# Lab notebook: a small helical binder against ribosomal protein uL18

The target is the large ribosomal subunit protein uL18 from a Patescibacteria group bacterium, possibly one domain of it. In the ribosome, uL18 is best known for binding 5S ribosomal RNA.

Target sequence: MTTKMNKRINSQRRAKRNRAKLELEWTDRPRLSVFISNNHVYGQIIDDKKGVTLVSANDKEIEKTGGKNIEISQKVGELLGQKAKDKKINSVVFDRGAKRYHGRVKALAEGARKELSF

The binder is a 65-residue minibinder that meets the target through two helices.

Starting design: SEEEEFRLRQMRTLFRLAREMQDAGASEGEMDRLAPRFMDAKPEDMERVAREVRARIAEIAAAAQ

Everything reported here, structures and outcomes alike, was computed by a structural model; the effects are plausible but have not been measured.

In the starting model, helix 1 lay across the target's strands. Phe15 of the binder sat deepest, against Ser33, Val34, Phe35, Tyr42, Gly43 and Gln44 of the target. Around it, Ala18 met Phe35, Leu14 met Tyr42, Met11 met Tyr42 and Ser56, and Leu8 lay on Thr53, Leu54 and Val55. Arg12 hydrogen-bonded to the backbone of Gly51 and also touched Val52. At one end Glu4 formed a salt bridge with Lys87, while Arg19 sat near the target's Arg31, a pairing of like charges.

Helix 2 covered the neighboring loop. Its Asp32 hydrogen-bonded to Ser37 and Asn39 and to the backbone of Asn38 and Asn39. Glu28 touched Asn38, Met31 touched Phe35, Ala35 and Met39 touched Tyr42, Pro36 touched His40, and Asp40 formed a salt bridge with Lys60.

## Lysine in place of Leu14

The first candidate put lysine in place of Leu14, the helix 1 residue resting on the target's Tyr42. The lysine variant showed poorer predicted binding, a plain loss, and the starting design was kept. The model gave no dependable placement for the new side chain. A likely reason is that a charged group is a poor substitute for a greasy one against an aromatic ring.

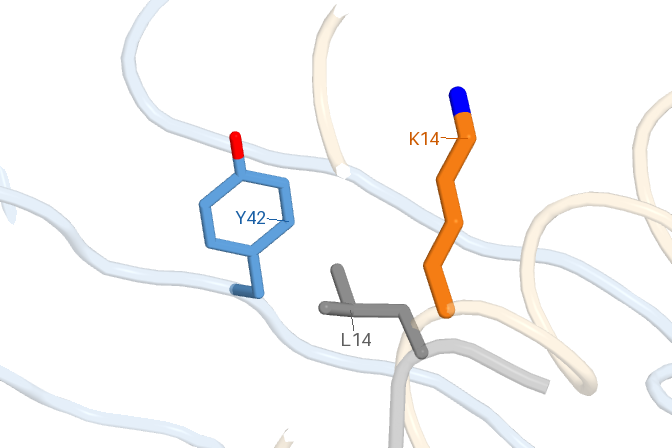
Lysine in place of Leu14, laid onto the earlier pose, with the old side chain in gray, the new one in orange and the target's Tyr42 in blue. Only one of the repeated predictions is pictured each time, with dashes for its possible hydrogen bonds; some don't hold up in repeat predictions, and the text doesn't count them.

## Asparagine in place of Leu8

This candidate put asparagine in place of Leu8, which lay on Thr53, Leu54 and Val55 of the target. The replacement seemed to help binding by a large margin in the predictions, and it became the best design so far. Asn8 hydrogen-bonded to Ser56 and to the backbone of Thr53, Leu54 and Ser56, while still touching Thr53. The probable gain is that a polar side chain can satisfy polar strand backbone, which leucine cannot. Nearby, Met11 now reached Asn58, and Leu14 and Met21 reached Phe35; Arg12 let go of Val52.

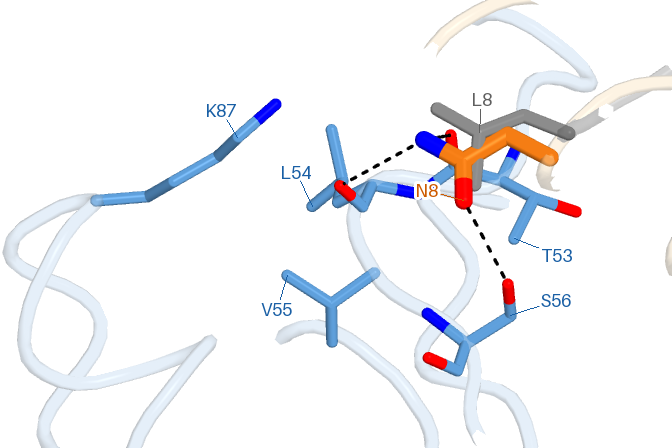
Asparagine in place of Leu8, with the target's Thr53, Leu54, Val55, Ser56 and Lys87.

## Isoleucine in place of Met39

Isoleucine replaced Met39, a helix 2 residue resting on the target's Tyr42. The swap was predicted to leave a far weaker binder of the target, so Met39 stayed. Ile39 still touched Tyr42, so that contact does not explain the result. Elsewhere, Asn8 lost its hydrogen bond to the backbone of Thr53 and Met21 lost Phe35. Perhaps the stiffer, branched side chain fits less well here than flexible methionine.

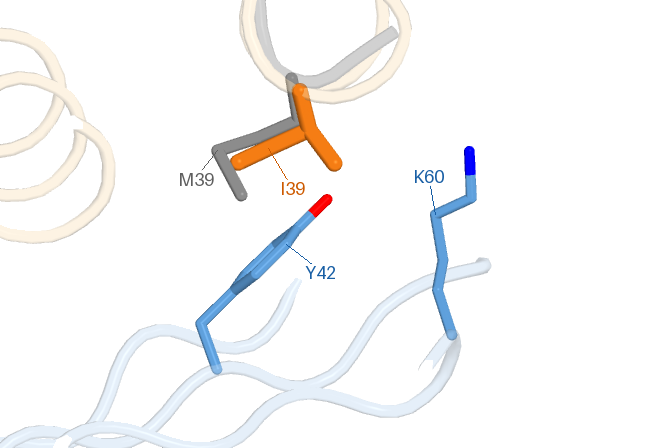
Isoleucine in place of Met39, with the old binder laid onto the new pose and the target's Tyr42 and Lys60 shown.

## Phenylalanine in place of Met11

Here phenylalanine replaced Met11, which touched Tyr42, Ser56 and Asn58 of the target from the middle of helix 1. The predicted affinity trailed far behind that of the best design so far, which was left unchanged. Phe11 had no trustworthy position in the model, so its contacts cannot be read. A bulky, rigid ring may simply not fit where a slim, flexible chain did.

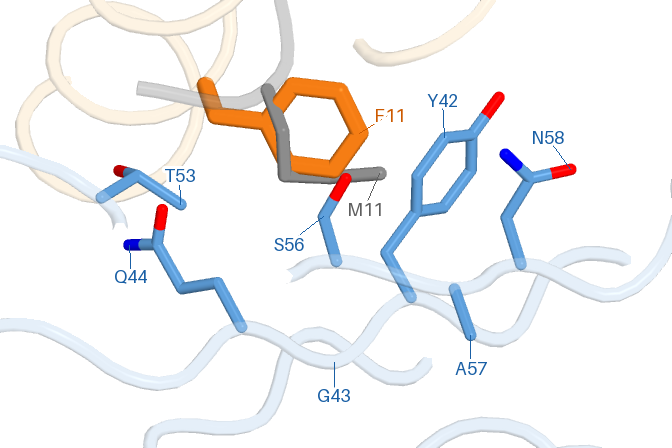
Phenylalanine in place of Met11, with the target's Tyr42, Gly43, Gln44, Thr53, Ser56, Ala57 and Asn58.

## Leucine in place of Thr13, tyrosine in place of Phe15, glutamine in place of Asp32

This candidate carried three replacements. Thr13 had no steady contact with the target, Phe15 filled the central patch around Phe35 and Tyr42, and Asp32 held Ser37, Asn38 and Asn39. The combined variant showed much poorer predicted binding and was set aside. None of the three new side chains was placed reliably. The loss cannot be assigned to one of them, though glutamine did remove the negative charge at position 32.

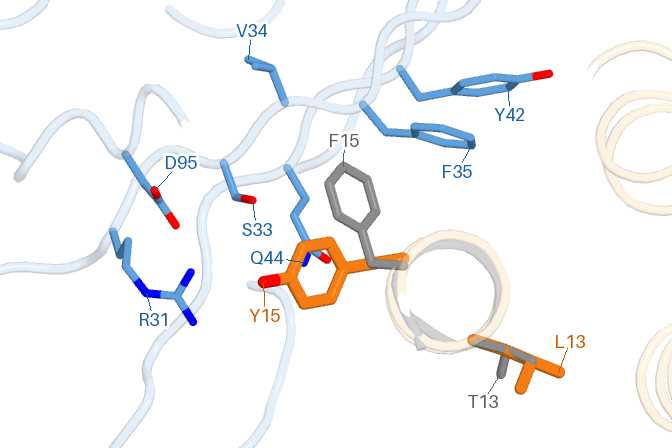
Tyrosine in place of Phe15 and leucine in place of Thr13, laid onto the earlier pose, with the target's Arg31, Ser33, Val34, Phe35, Tyr42, Gln44 and Asp95.

## Histidine in place of Asn8, histidine in place of Met11, leucine in place of Met39

The next three replacements fell on Asn8, with its hydrogen bonds to Ser56 and nearby backbone; Met11, against Tyr42, Ser56 and Asn58; and Met39, against Tyr42. Together they seemed to hurt binding badly in the predictions, and none was kept. The binder shifted on the target. His8 only grazed Thr53, and His11 made slight contact with Tyr42 and Gln44, while Leu39 touched Tyr42 and Asn58. Arg12 gained a salt bridge with Asp48 and contact with Ile46 but came near Arg31; Leu14 lost both Phe35 and Tyr42, and Phe15 lost Gly43. The weakened grip of helix 1 fits the outcome, but the three changes cannot be separated.

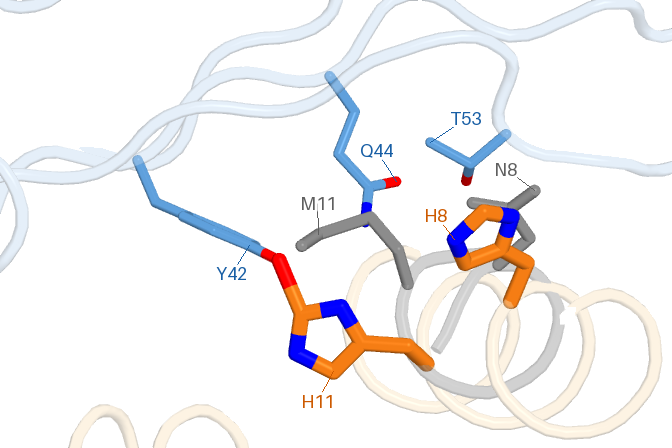
Histidine in place of Asn8 and of Met11, with the old binder laid onto the new pose and the target's Tyr42, Gln44 and Thr53 shown.

## Asparagine in place of Phe15

Asparagine alone replaced Phe15, the binder residue touching Ser33, Val34, Phe35, Tyr42, Gly43 and Gln44. The swap was expected to leave a much weaker binder of the target, and Phe15 was retained. Asn15 could not be positioned with any assurance. A small polar group probably cannot replace the broad greasy surface of phenylalanine at this aromatic patch.

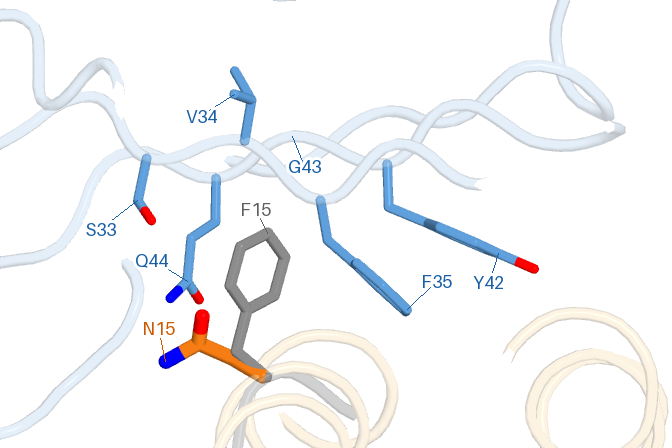
Asparagine in place of Phe15, laid onto the earlier pose, with the target's Ser33, Val34, Phe35, Tyr42, Gly43 and Gln44.

## Glutamine in place of Asn8, leucine in place of Ala18, glutamate in place of Asp32

Three replacements were combined again: at Asn8, bonded to Ser56 and strand backbone; at Ala18, touching Phe35; and at Asp32, bonded to Ser37 and the asparagine loop. The predicted affinity about equaled that of the best design so far, and the set was not carried forward. Gln8 kept Thr53 and a hydrogen bond to the backbone of Leu54, Leu18 kept Phe35, and Glu32 kept only contact with Ser37. Met11 lost Asn58, and Leu14 and Met21 lost Phe35. The polar character at position 8 and the charge at position 32 both survived, which may be why the set was tolerated despite fewer contacts.

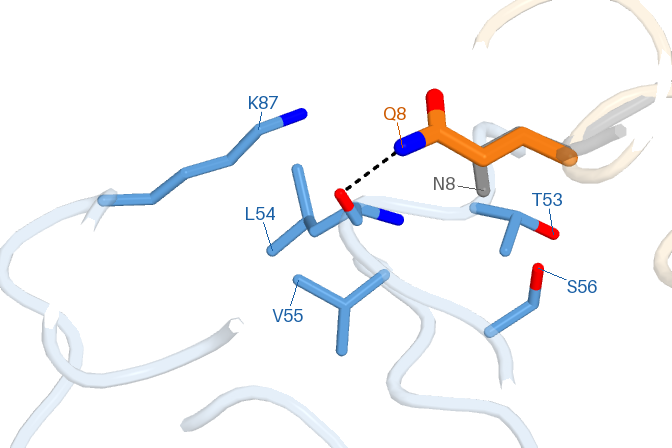
Glutamine in place of Asn8, with the target's Thr53, Leu54, Val55, Ser56 and Lys87.

## Arginine in place of Gly25

Arginine replaced Gly25, a loop residue with no steady contact with the target. The arginine variant showed better predicted binding, a plain gain, and became the best design so far, joining Asn8. Arg25 made no steady contact with the target either, so the interface does not explain the improvement. One possibility is that losing a flexible glycine steadies the binder itself.

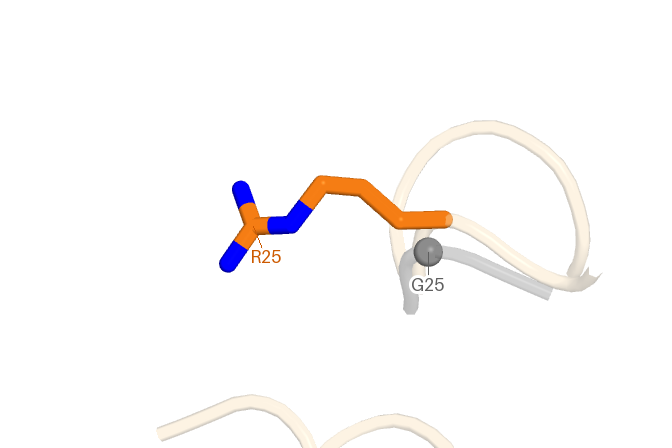
Arginine in place of Gly25, where no target residue lies close enough to be drawn.

## Isoleucine in place of Asn8, phenylalanine in place of Met11, leucine in place of Phe15

This candidate changed three neighbors on helix 1: Asn8, bonded to Ser56 and the backbone of Thr53 and Leu54; Met11, against Tyr42, Ser56 and Asn58; and Phe15, in the central patch. The set seemed to hurt binding severely in the predictions and was dropped. None of the new side chains had a dependable position. Isoleucine cannot make asparagine's side-chain hydrogen bonds, and phenylalanine had already fared badly alone at position 11, but the share of each change is unknown.

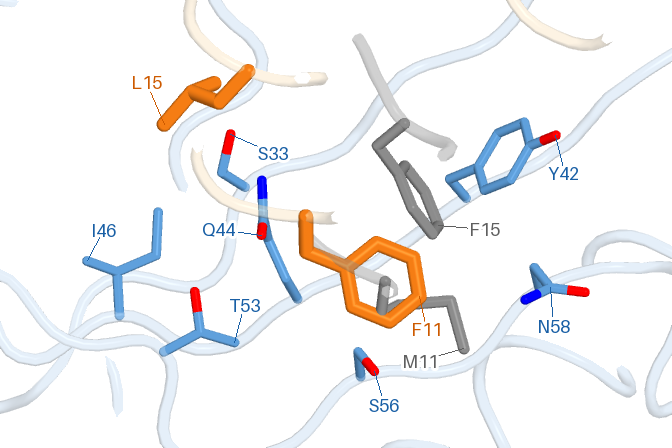
Phenylalanine in place of Met11 and leucine in place of Phe15, with the target's Ser33, Tyr42, Gln44, Ile46, Thr53, Ser56 and Asn58.

## Histidine in place of Asp32

Histidine alone replaced Asp32, which hydrogen-bonded to Ser37 and Asn39 and to the backbone of Asn38 and Asn39. It was predicted to leave a far weaker binder of the target, and Asp32 remained. His32 found no settled place in the model. Losing the compact negative charge is the likeliest cause.

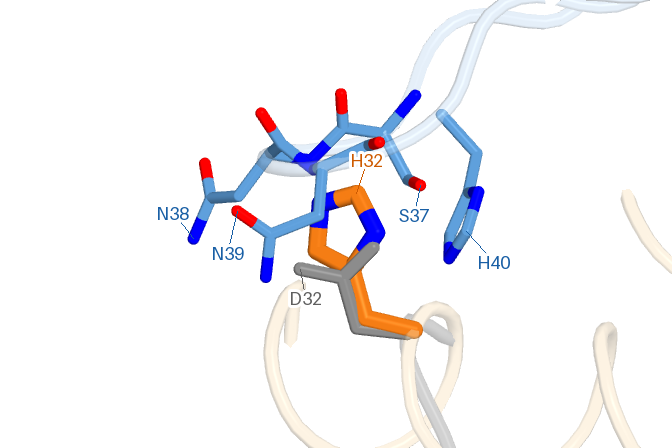
Histidine in place of Asp32, laid onto the earlier pose, with the target's Ser37, Asn38, Asn39 and His40.

## Valine in place of Asn8, tyrosine in place of Ala18, methionine in place of Gln22

These replacements affected Asn8, with its bonds to Ser56 and strand backbone; Ala18, against Phe35; and Gln22, which only brushed Phe35. The predicted affinity trailed far behind that of the best design so far, which stood. The model placed none of the three with confidence. Valine lacks the polar group of asparagine and tyrosine is much larger than alanine, so either could have contributed.

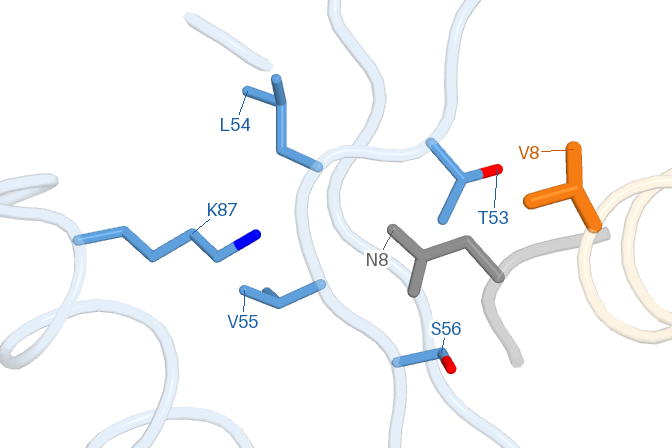
Valine in place of Asn8, with the target's Thr53, Leu54, Val55, Ser56 and Lys87.

## Glutamate in place of Arg7

Glutamate replaced Arg7, a helix 1 residue with only a light touch on the target's Ser56. The glutamate variant showed far poorer predicted binding, and Arg7 was kept. Glu7 had no steady contact, and the binder moved: Asn8 lost its hydrogen bonds to Ser56 and the Leu54 backbone, Met11 lost Tyr42, and Arg12 picked up Ile46. Those losses fit the outcome, but why reversing this charge should shift the binder is not clear from the contacts.

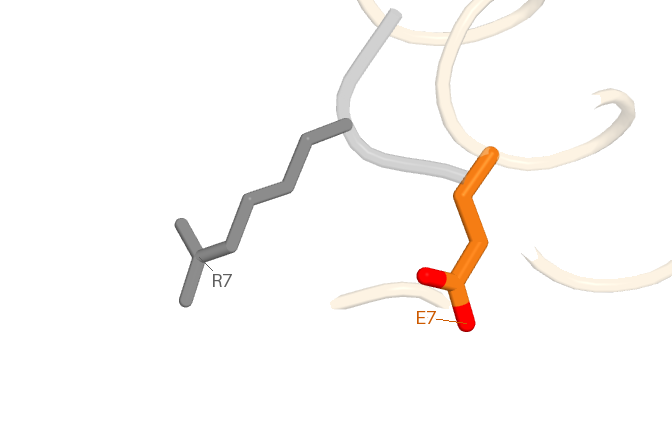
Glutamate in place of Arg7, with the old binder laid onto the new pose and no target residue close enough to be drawn.

## Tryptophan in place of Met11, glutamate in place of Phe15, histidine in place of Asp32

Three contact residues changed together: Met11 against Tyr42, Ser56 and Asn58; Phe15 in the central patch; and Asp32 on the asparagine loop. The set seemed to hurt binding heavily in the predictions and was not kept. No new side chain was placed reliably. Histidine had already done poorly alone at position 32, and a charge at position 15 would suit the greasy patch badly, but the effects remain mixed.

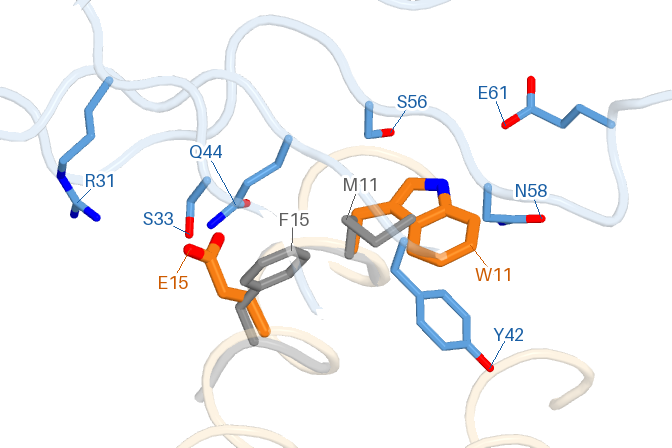
Tryptophan in place of Met11 and glutamate in place of Phe15, laid onto the earlier pose, with the target's Arg31, Ser33, Tyr42, Gln44, Ser56, Asn58 and Glu61.

## Glutamate in place of Arg12, tyrosine in place of Phe15, glutamine in place of Asp32

This candidate altered Arg12, which touched Gly51 and hydrogen-bonded to its backbone, along with Phe15 and Asp32 in their central and loop contacts. The combination was predicted to leave a much weaker binder of the target, and it was discarded. Again the new side chains had no firm positions. Two charges were changed and the central ring gained a polar group, so no single cause can be named.

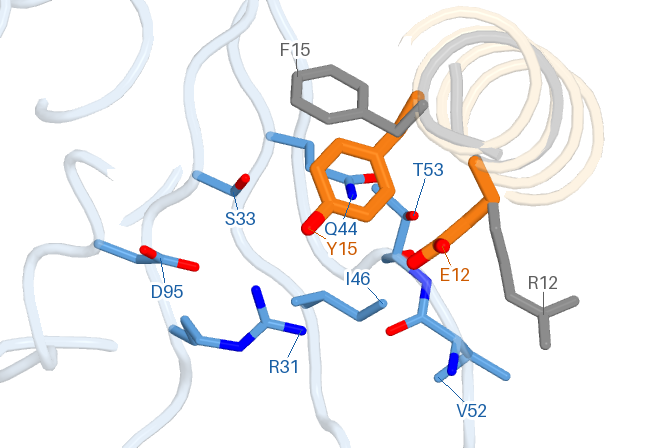
Tyrosine in place of Phe15 and glutamate in place of Arg12, laid onto the earlier pose, with the target's Arg31, Ser33, Gln44, Ile46, Val52, Thr53 and Asp95.

## Valine in place of Thr13, histidine in place of Phe38, glutamate in place of Asp40

Thr13 and Phe38 had no steady contact with the target, while Asp40 formed a salt bridge with Lys60. The predicted affinity of the three replacements together exceeded that of the best design so far, a plain gain, and all three were carried forward. Val13 and His38 still touched nothing steadily, and Glu40 only skimmed Lys60. Asn8 gained a hydrogen bond to the backbone of Ser56, while Asp32 lost its hold on Asn38. These contacts do not clearly account for the gain, nor show which replacement mattered.

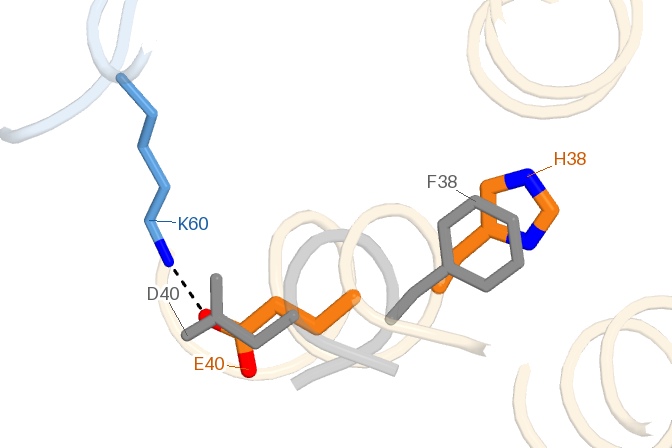
Glutamate in place of Asp40 and histidine in place of Phe38, with the target's Lys60.

## Histidine in place of Leu14

Histidine replaced Leu14, which now touched both Phe35 and Tyr42 of the target. The histidine variant showed far poorer predicted binding, and Leu14 stayed. His14 touched the same two residues. Asp32 regained Asn38 and Ala35 gained Phe35, while Met21 lost Phe35 and Glu28 lost Asn38. The contacts alone do not explain so large a drop; a more polar side chain in a greasy setting may be part of it.

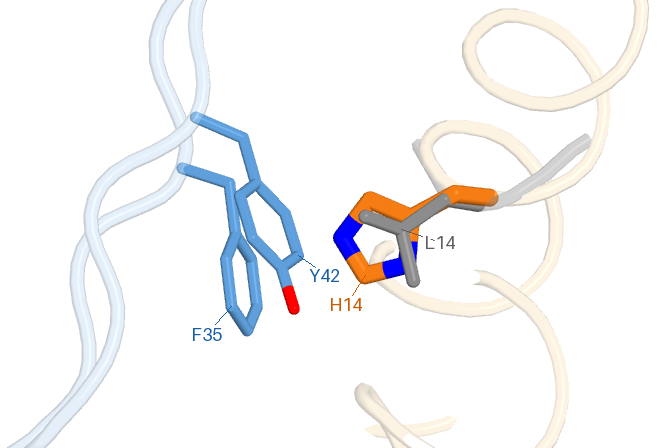
Histidine in place of Leu14, with the target's Phe35 and Tyr42.

## Aspartate in place of Glu40

Aspartate replaced Glu40, restoring the original residue at a position where glutamate only skimmed Lys60. The replacement seemed not to matter for binding in the predictions, and Glu40 was kept. Asp40 recovered the salt bridge with Lys60, and Asp32 again touched Asn38. Both residues are acids, which may be why they were interchangeable. It also suggests that the earlier triple gain owed little to position 40 and more to Val13, His38 or the two together.

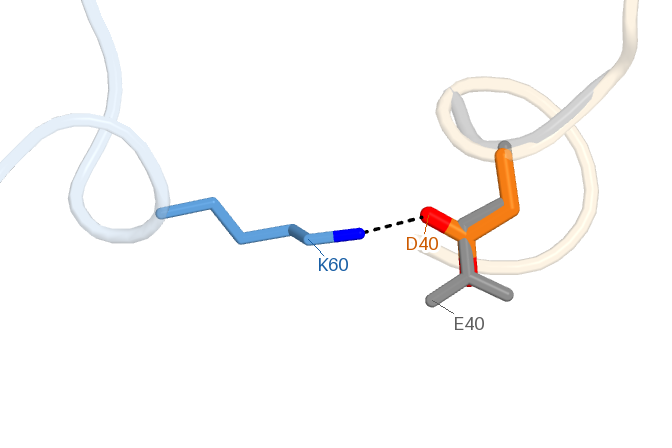
Aspartate in place of Glu40, with the target's Lys60.

## The best design overall

The best design carried asparagine at position 8, valine at 13, arginine at 25, histidine at 38 and glutamate at 40. It was predicted to bind far more strongly than the starting design, through a confidently modeled interface.

Final design: SEEEEFRNRQMRVLFRLAREMQDARASEGEMDRLAPRHMEAKPEDMERVAREVRARIAEIAAAAQ

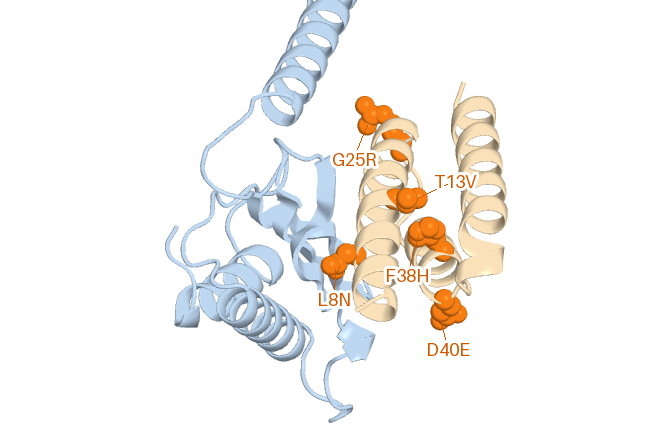
The whole final complex, with the target in pale blue, the binder in pale orange and the side chains that differ from the start as orange spheres.

## What this target wants from a binder

The predictions favor a greasy core on helix 1, set against the target's Phe35 and Tyr42. Phe15 is its center: asparagine failed there alone, and every set that changed it to tyrosine, leucine or glutamate also failed. Leu14 should stay greasy, since both lysine and histidine cost predicted binding. Met11 and Met39 appear to need methionine's slim flexibility. Phenylalanine at 11 and isoleucine at 39 each failed alone, while the other replacements there were tried only in losing sets.

Beside that core, the predictions favor polar side chains that reach the target's backbone. Position 8 wants asparagine near Thr53, Leu54 and Ser56. Glutamine was tolerated in a mixed set, while leucine was clearly inferior, and sets with isoleucine, valine or histidine lost. Position 32 wants an acid facing Ser37, Asn38 and Asn39: histidine failed alone, sets with glutamine failed, and glutamate passed in a neutral set. Position 40 accepts either acid near Lys60. Arg7 should not become glutamate, and Arg12 is best left alone, though its only replacement came in a mixed set.

Finally, residues away from the interface can matter. Arg25 improved the prediction without touching the target, and Val13 and His38 arrived with a gain that the contacts do not explain. What to avoid is clearer: charge or added polarity in the greasy core, bulk at position 11, and loss of the acid at position 32.